Side chain by side chain: a minibinder for a phage head-tail connector

The surface that this binder covered was a mostly helical face of the phage gp6-like head-tail connector protein from Mitsuokella. It combined aromatic rings and smaller nonpolar side chains with a scattering of charged and polar groups. The binder was a 79-residue minibinder with an opening loop and two helices.

The target sequence was: MALSVADIKLYLRIDNDVEDAMLQRLLAQADAYLAGAVDDFTLHCNTESFDKQADIVRAAIVAEMYNNRDCQEEKHQAFPYFIRSAIAQLQYSADDIDAEGSGGA

The starting binder was: NNDDNEGPSFGGFRPRQSRQFFAKLDLARAKQYEISRLEKKLAAGEGDAAETRRQIADLYSEVDSLVYQLFSIKREAKN

This is the structural model for those sequences.
């Protein structure tokens, strides 16, 4: 994972360090969520193209959690459709890598 | 003109490609918020329901296209 809290602050247009510890927690939570949602996520992250795509989805999840941090409804686990669609695309990318690695057999 | 080397970047993307990704993601999020507003409009019985349903369907198609474009943007390594 090349994505950092500094990168996330640039995306969210945050110009201070007040929330860095919270952003680090959100990034860890996004990574943990993807590890449960995408088959063999940690292994596929060894593939450069997949890990770069994963960083896009990590950033989207962190932004969603950050934007909803003050909302009483942030407890539900369902993400908006566009995030779920992005996770599905990431899972398809993982499946494509698996098929290419075993397709010769 | 190398404007695509200007500004912040993440991972192996150039700064211009990073901005393109975030712009598309922001646009997809904005369309999702509009879908949510229109779904509430339907639930409240406001306006022309058939027109509102068509608008929602078009927005879902636009979101799918934007998400697909996020994963189809060509990446280039930068020295």
């Amino acid at each position: 994972m090349a994505l950092s809290v500094a990168d996330i602050k640039l995306y969210l247009r945050i110009d201070n360090d007040v929330e860095d510890a919270m952003l680090q927690r959100l990034l860890a939570q996004a990574d943990a969520y993807l590890a449960g949602a995408v088959d063999d996520f940690t292994l596929h992250c060894n593939t450069e193209s997949f890990d770069k795509q994963a960083d896009i989805v990590r950033a989207a999840i962190v932004a969603e959690m950050y934007n909803n941090r003050d909302c009483q409804e942030e407890k539900h686990q369902a993400f908006p459709y566009f995030i779920r669609s992005a996770i599905a695309q990431l899972q398809y990318s993982a499946d494509d890598i698996d098929a290419e690695g075993s397709g010769g057999a | 003109n190398n404007d695509d080397n200007e500004g912040p970047s993440f991972g192996g993307f150039r700064p211009r490609q990073s901005r393109q990704f975030f712009a598309k993601l922001d646009l997809a999020r904005a369309k999702q918020y509009e879908i949510s507003r229109l779904e509430k409009k339907l639930a409240a019985g406001e306006g022309d329901a058939a027109e509102t349903r068509r608008q929602i369907a078009d927005l879902y198609s636009e979101v799918d296209s934007l998400v697909y474009q996020l994963f189809s943007i060509k990446r280039e390594a930068k020295n």

Nothing here was measured, since both the structures and the effect of each substitution came from computational prediction. Each design was built on the best one so far, called the current lead, and compared with it. The starting binder, the first lead, could not be placed reliably on the target.

Carrying Y68R, the binder was predicted to bind about as well as the current lead. Trading an aromatic ring for a positive charge in the second helix left its placement just as uncertain, so there were no contacts to interpret. The lead stayed as it was.

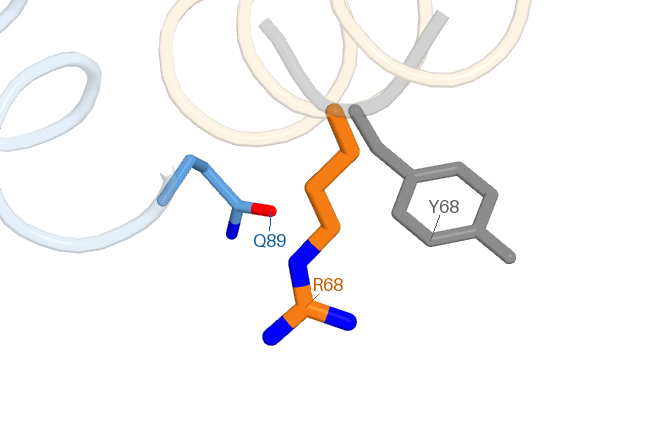
Y68R near target Q89, with the old side chain in gray, the new one in orange and the target residue in blue. In every panel, a dashed line is a polar contact in that particular model; some don't hold up in repeat predictions, and the text doesn't count them.

Predicted affinity after R75H stood below that of the current lead. Histidine is shorter than arginine and usually uncharged, but neither binder had a dependable pose, so the cause remained unclear. Arginine stayed at this spot late in the second helix.

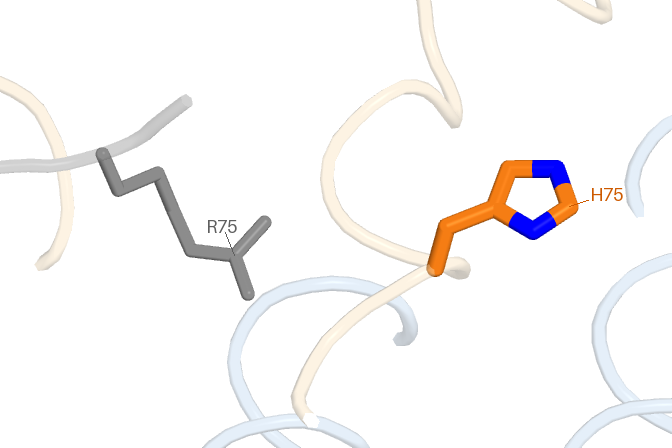
R75H, with the old binder laid onto the new pose and no target residue near enough to draw.

Y60K produced tighter modelled binding than the current lead. The binder now settled into a definite position, with its new lysine, in the second helix, resting against target Y81. Lysine's flexible hydrocarbon stem can lie along an aromatic ring, and may have fitted where a bulky tyrosine did not. This design became the lead.

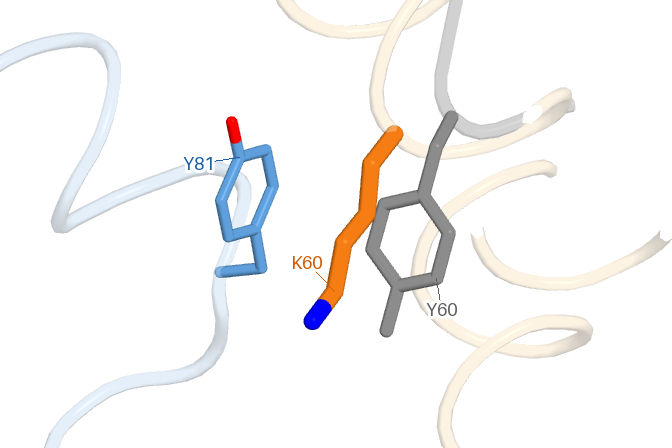
Y60K beside target Y81.

When F71Q was applied, the computed hold on the target weakened sharply. Binder F71, in the second helix, had nestled among target Q53, I56, Q89 and L90, and with glutamine the binder lost its reliable placement. The large nonpolar ring probably served as an anchor that a polar amide could not replace. Phenylalanine was retained.

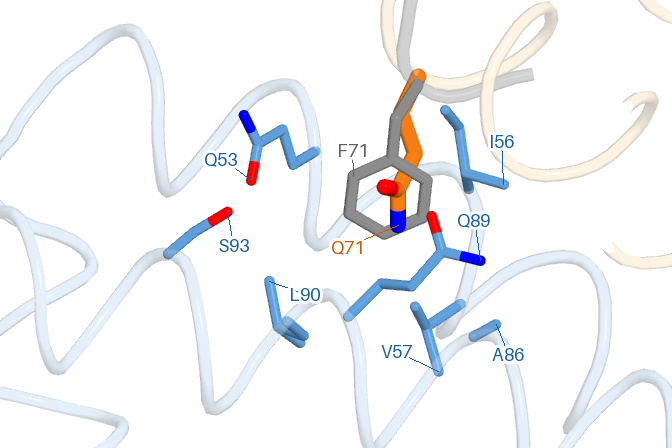
F71Q among target Q53, I56, V57, A86, Q89, L90 and S93.

With L70V engineered into the binder, the target was expected to find it a much unchanged partner. The second-helix leucine had only grazed target I56, whereas valine sat against it. Meanwhile, binder V67 lost contact with target F82, and binder F71 with target I56. The gain and losses may have cancelled, and valine was not adopted.

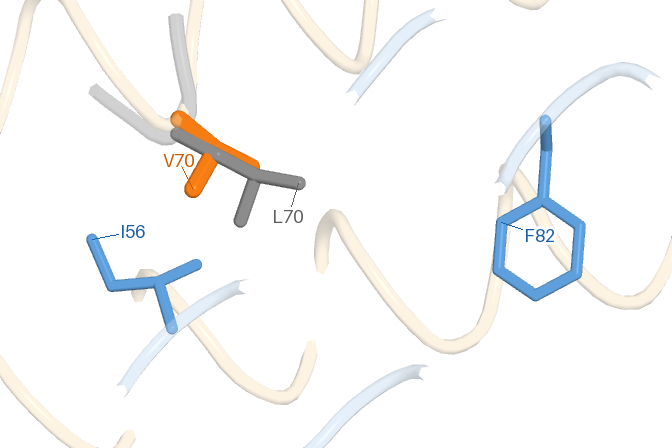
L70V beside target I56 and F82.

Carrying R29G, the binder was predicted to bind worse than the current lead. From the first helix, arginine had hydrogen-bonded to target Y11 and leaned on target F82. Glycine offers no side chain for either job and tends to destabilize helices, either of which could explain why the pose became uncertain. The substitution was dropped.

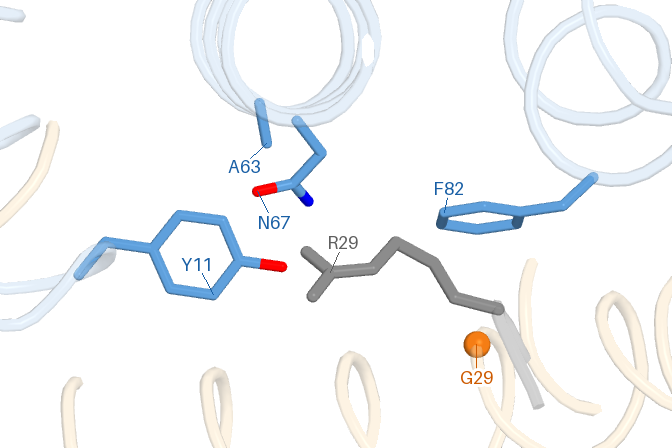
R29G with target Y11, A63, N67 and F82.

Computed affinity after D64E fell below that of the current lead. This second-helix aspartate had hydrogen-bonded to target Y81 and S85 while also packing against Y81. Glutamate kept only the bond to Y81, although binder R29 and L70 gained some packing elsewhere. Since the charge was unchanged, the extra carbon probably spoiled the geometry. Aspartate stayed.

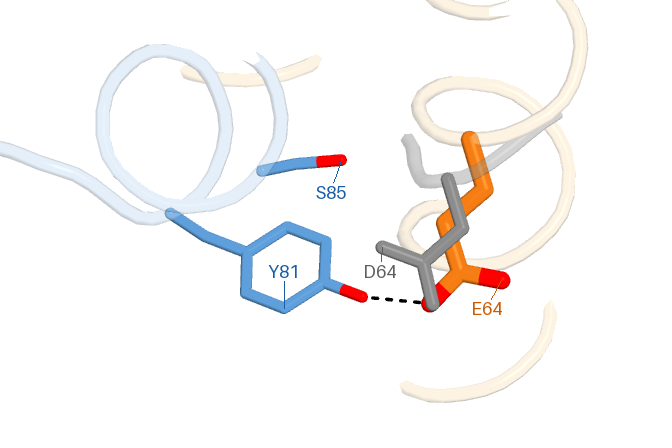
D64E beside target Y81 and S85.

F21I, compared with the current lead, produced far tighter predicted binding. Both residues touched target I56 from the first helix, so the visible gains lay elsewhere. In the binder's loop, the backbones of G11 and G12 formed hydrogen bonds to target D7 and K52 respectively, and F13 settled against that same lysine, though binder F71 lost touch with target I56. The smaller isoleucine may have given the loop room to approach. This design became the lead.

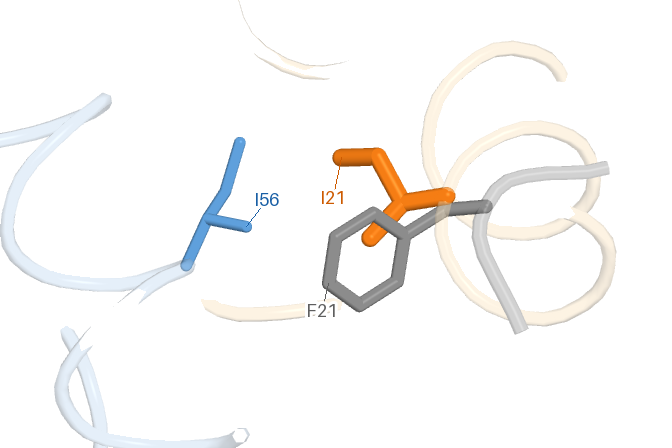
F21I next to target I56.

When K78A was applied, modelled binding persisted essentially unchanged. Neither lysine nor alanine made lasting contact with the target from the end of the second helix, which fitted the neutral result. The lead kept its lysine.

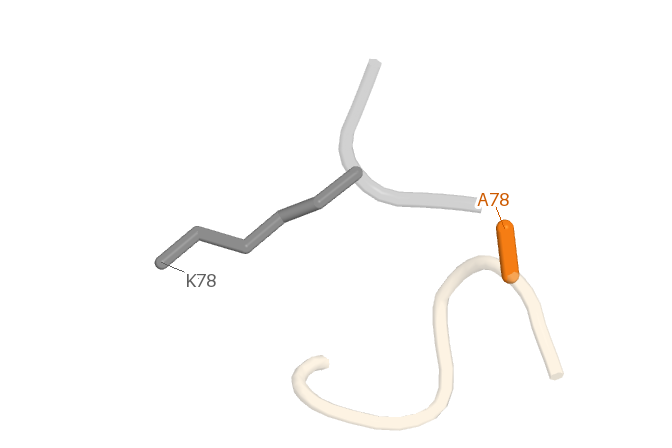
K78A, with the old binder laid onto the new pose and no target residue within drawing range.

With Q32W built in, the target was expected to find the binder a far looser partner. The first-helix glutamine had lain against target P80, Y81 and F82 and hydrogen-bonded to the backbone of the latter two. Tryptophan touched all three but made neither bond, and a new contact between binder F71 and target A86 did not compensate. Bulk was apparently a poor replacement for those hydrogen bonds, and glutamine stayed.

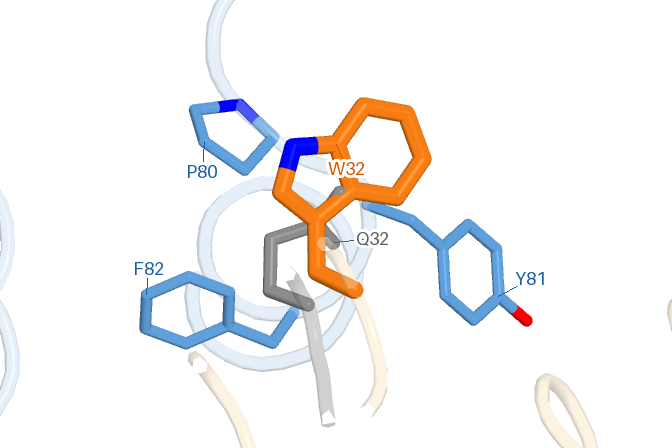
Q32W against target P80, Y81 and F82.

Carrying L25M and Y68R, the binder was predicted to bind better than the current lead. In the first helix, leucine had touched target Y11 and F82, while the longer methionine reached Y11, A59 and A60. Binder position 68 only brushed target Q89 before and after. Elsewhere, binder Q32 traded its contacts with target Y81 for a hydrogen bond to target E64, and binder I35 took up packing against that tyrosine. The contacts pointed toward methionine, but it was never tested alone. Both substitutions were carried forward.

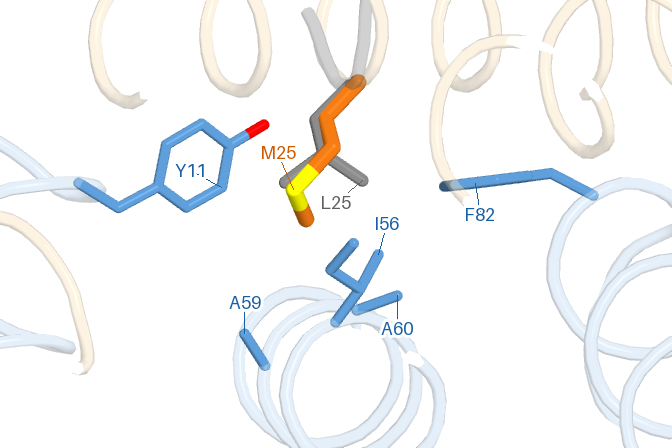
L25M among target Y11, I56, A59, A60 and F82.

Predicted affinity after R29P stood below that of the current lead. Proline kept neither the arginine's hydrogen bond to target Y11 nor its packing against F82. Nearby, binder D26 and Q32 lost their bonds to target Y11 and E64 respectively, suggesting that proline also distorted the first helix. It was not kept.

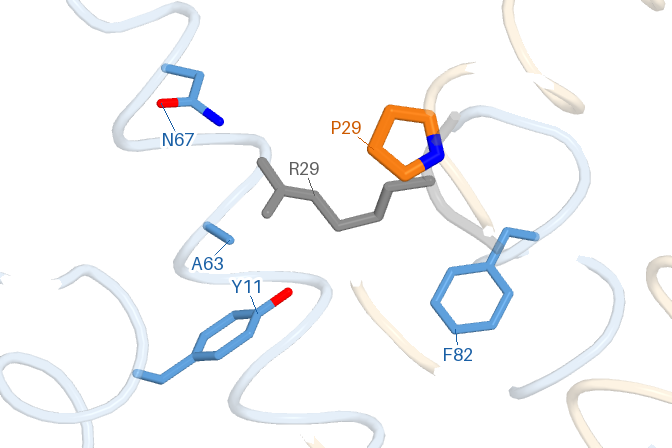
R29P with target Y11, A63, N67 and F82.

Q32S and K78A together produced modelled binding roughly equivalent to the current lead's. Serine gave up the bond to target E64, but touched P80, Y81 and F82 and preserved the hydrogen bond to the F82 backbone. That bond may be why it was tolerated where tryptophan was not. Binder position 78 again had no lasting contact, and the lead was unchanged.

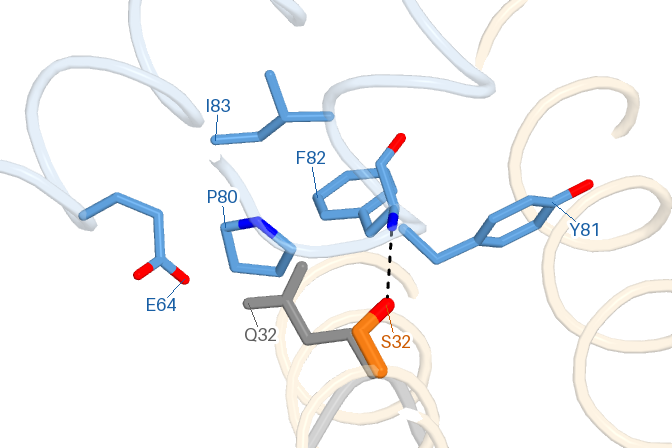
Q32S with target E64, P80, Y81, F82 and I83.

When A28L, L70K and F71S were applied, the predicted grip on the target weakened greatly, and no reliable pose remained. Binder A28 had touched target F82 from the first helix, binder L70 had touched I56 and F82, and binder F71 had filled a pocket including target V57, A86 and L90. Losing the ring echoed F71Q, but crowding by leucine or burial of lysine's charge could also have contributed. All three were discarded.

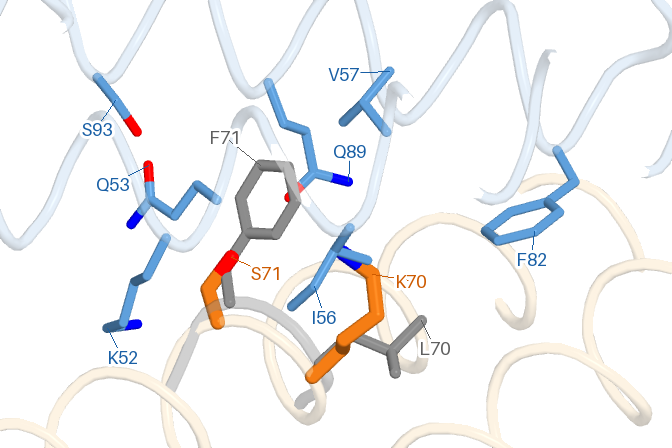
F71S and L70K laid onto the earlier design's pose, near target Q53, I56, V57, F82 and Q89.

With Q32L, V63D and V67R engineered in, the binder was expected to be a far looser partner, and its placement became uncertain. Leucine could not supply glutamine's hydrogen bonds to target E64 and the F82 backbone. The two second-helix valines had between them covered target Y81, F82, A86 and Q89, a largely nonpolar patch where charges would probably be costly to bury. The blame could not be divided, and none was kept.

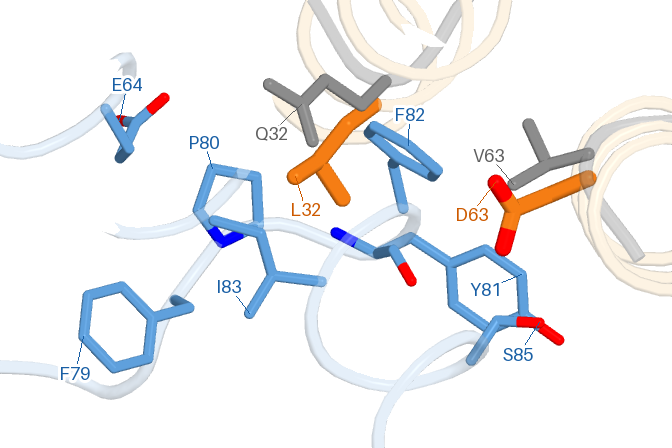
Q32L and V63D laid onto the earlier design's pose, near target E64, P80, Y81, F82 and S85.

Carrying M25I and R75H, the binder was computed to bind worse than the current lead. Isoleucine touched target Y11 and F82, as leucine once had, but no longer reached A59 and A60. Histidine lost the arginine's salt bridges to target E48, D51 and D55, along with its packing against K52. Either loss could have mattered, and the lead stood.

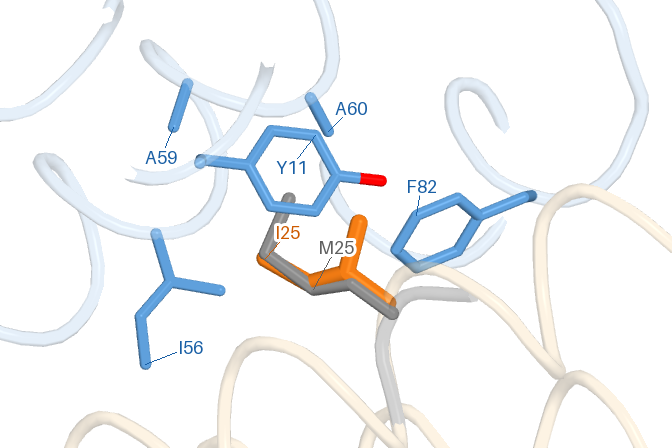
M25I among target Y11, I56, A59, A60 and F82.

Predicted affinity after R29M, K74A and K78A rose above that of the current lead. Methionine gave up the hydrogen bond to target Y11 but kept F82 and added A60. At the end of the second helix, where the lysines had made little contact, binder A74 now met target K52 and Q53, and binder A78 met E48, S49 and K52. Binder A77 also reached target K52, while binder R75 lost that contact and its salt bridge to target E48. Small, neutral side chains may have let the helix approach the target's lysine, although K78A alone had made no difference and no single substitution could be credited. All three entered the lead.

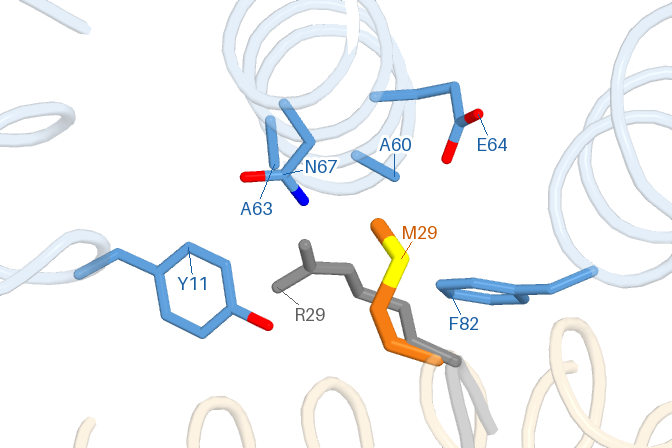
R29M among target Y11, A60, A63, E64, N67 and F82.

When V67A was applied, modelled binding held about steady. Valine had touched target F82, A86 and Q89, whereas alanine reached only F82. Binder M29 shifted from target A60 to A63 and E64, and binder Q32 gained a hydrogen bond to the backbone of target I83, perhaps offsetting the loss. Valine remained in the lead.

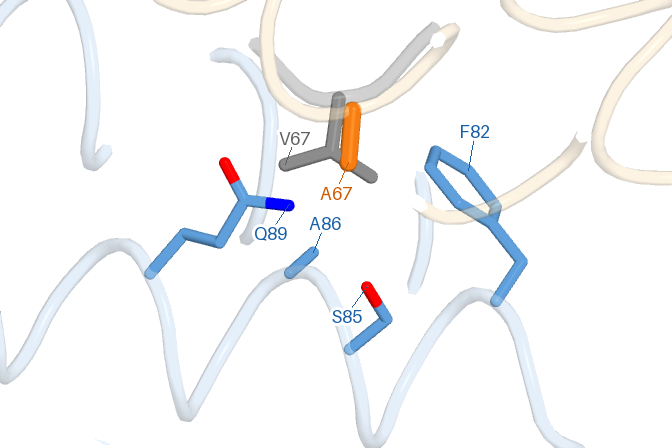
V67A with target F82, S85, A86 and Q89.

With F22Y, L70I and A74R introduced, the target was expected to find the binder a much looser partner. In the first helix, tyrosine kept the phenylalanine's contact with target Y11 and bonded to the D7 backbone, but lost L10. Isoleucine held target I56 but lost F82. Arginine kept target Q53 but lost K52, as did binder A77, possibly through crowding or charge repulsion. The effects could not be separated, and the design was set aside.

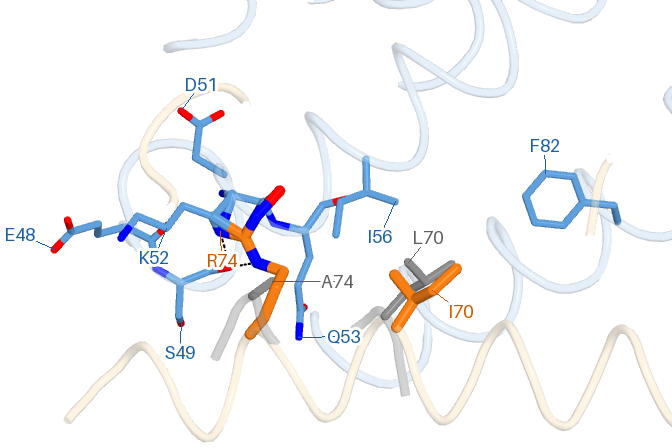
A74R and L70I near target E48, S49, D51, K52, Q53, I56 and F82.

The best design overall combined F21I, L25M, R29M, Y60K, Y68R, K74A and K78A. It had a confidently modelled interface and was predicted to bind far better than the starting binder.

Its sequence was: NNDDNEGPSFGGFRPRQSRQIFAKMDLAMAKQYEISRLEKKLAAGEGDAAETRRQIADLKSEVDSLVRQLFSIAREAAN

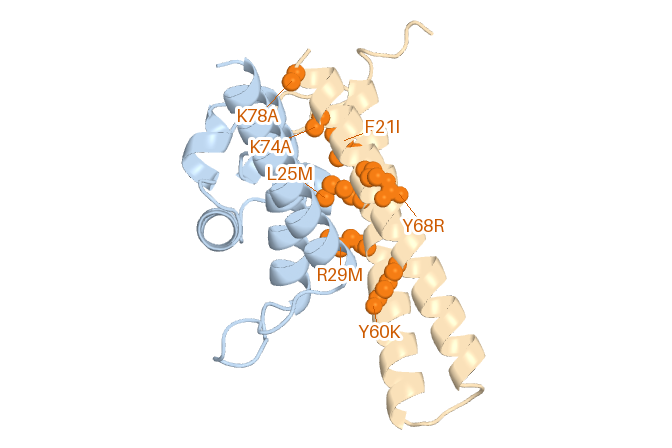
The final complex, with the target in pale blue, the binder in pale orange and side chains that differ from the start as orange spheres.

For this target, the predictions favored broad nonpolar coverage from both binder helices. In the second, that meant phenylalanine at 71 against target V57, A86 and L90, uncharged side chains at 63, 67 and 70 around target F82, and lysine rather than tyrosine at 60 beside target Y81. In the first, isoleucine at 21 suited target I56 and accompanied closer contact from the loop. The best design also had phenylalanine at 22, methionines at 25 and 29 reaching target A60, and alanines at 74 and 78 beside target K52, though these were judged largely in combinations.

The favored polar contacts were specific: aspartate at binder position 64 for target Y81 and S85, and glutamine or serine at 32 for the backbone of target F82. The predictions argued against a polar residue at binder position 71, a bulky ring at 21 or 32, a longer acid at 64, histidine at 75, and glycine or proline at 29. More tentatively, they also disfavored charges at 63, 67 and 70, facing the target's nonpolar patch.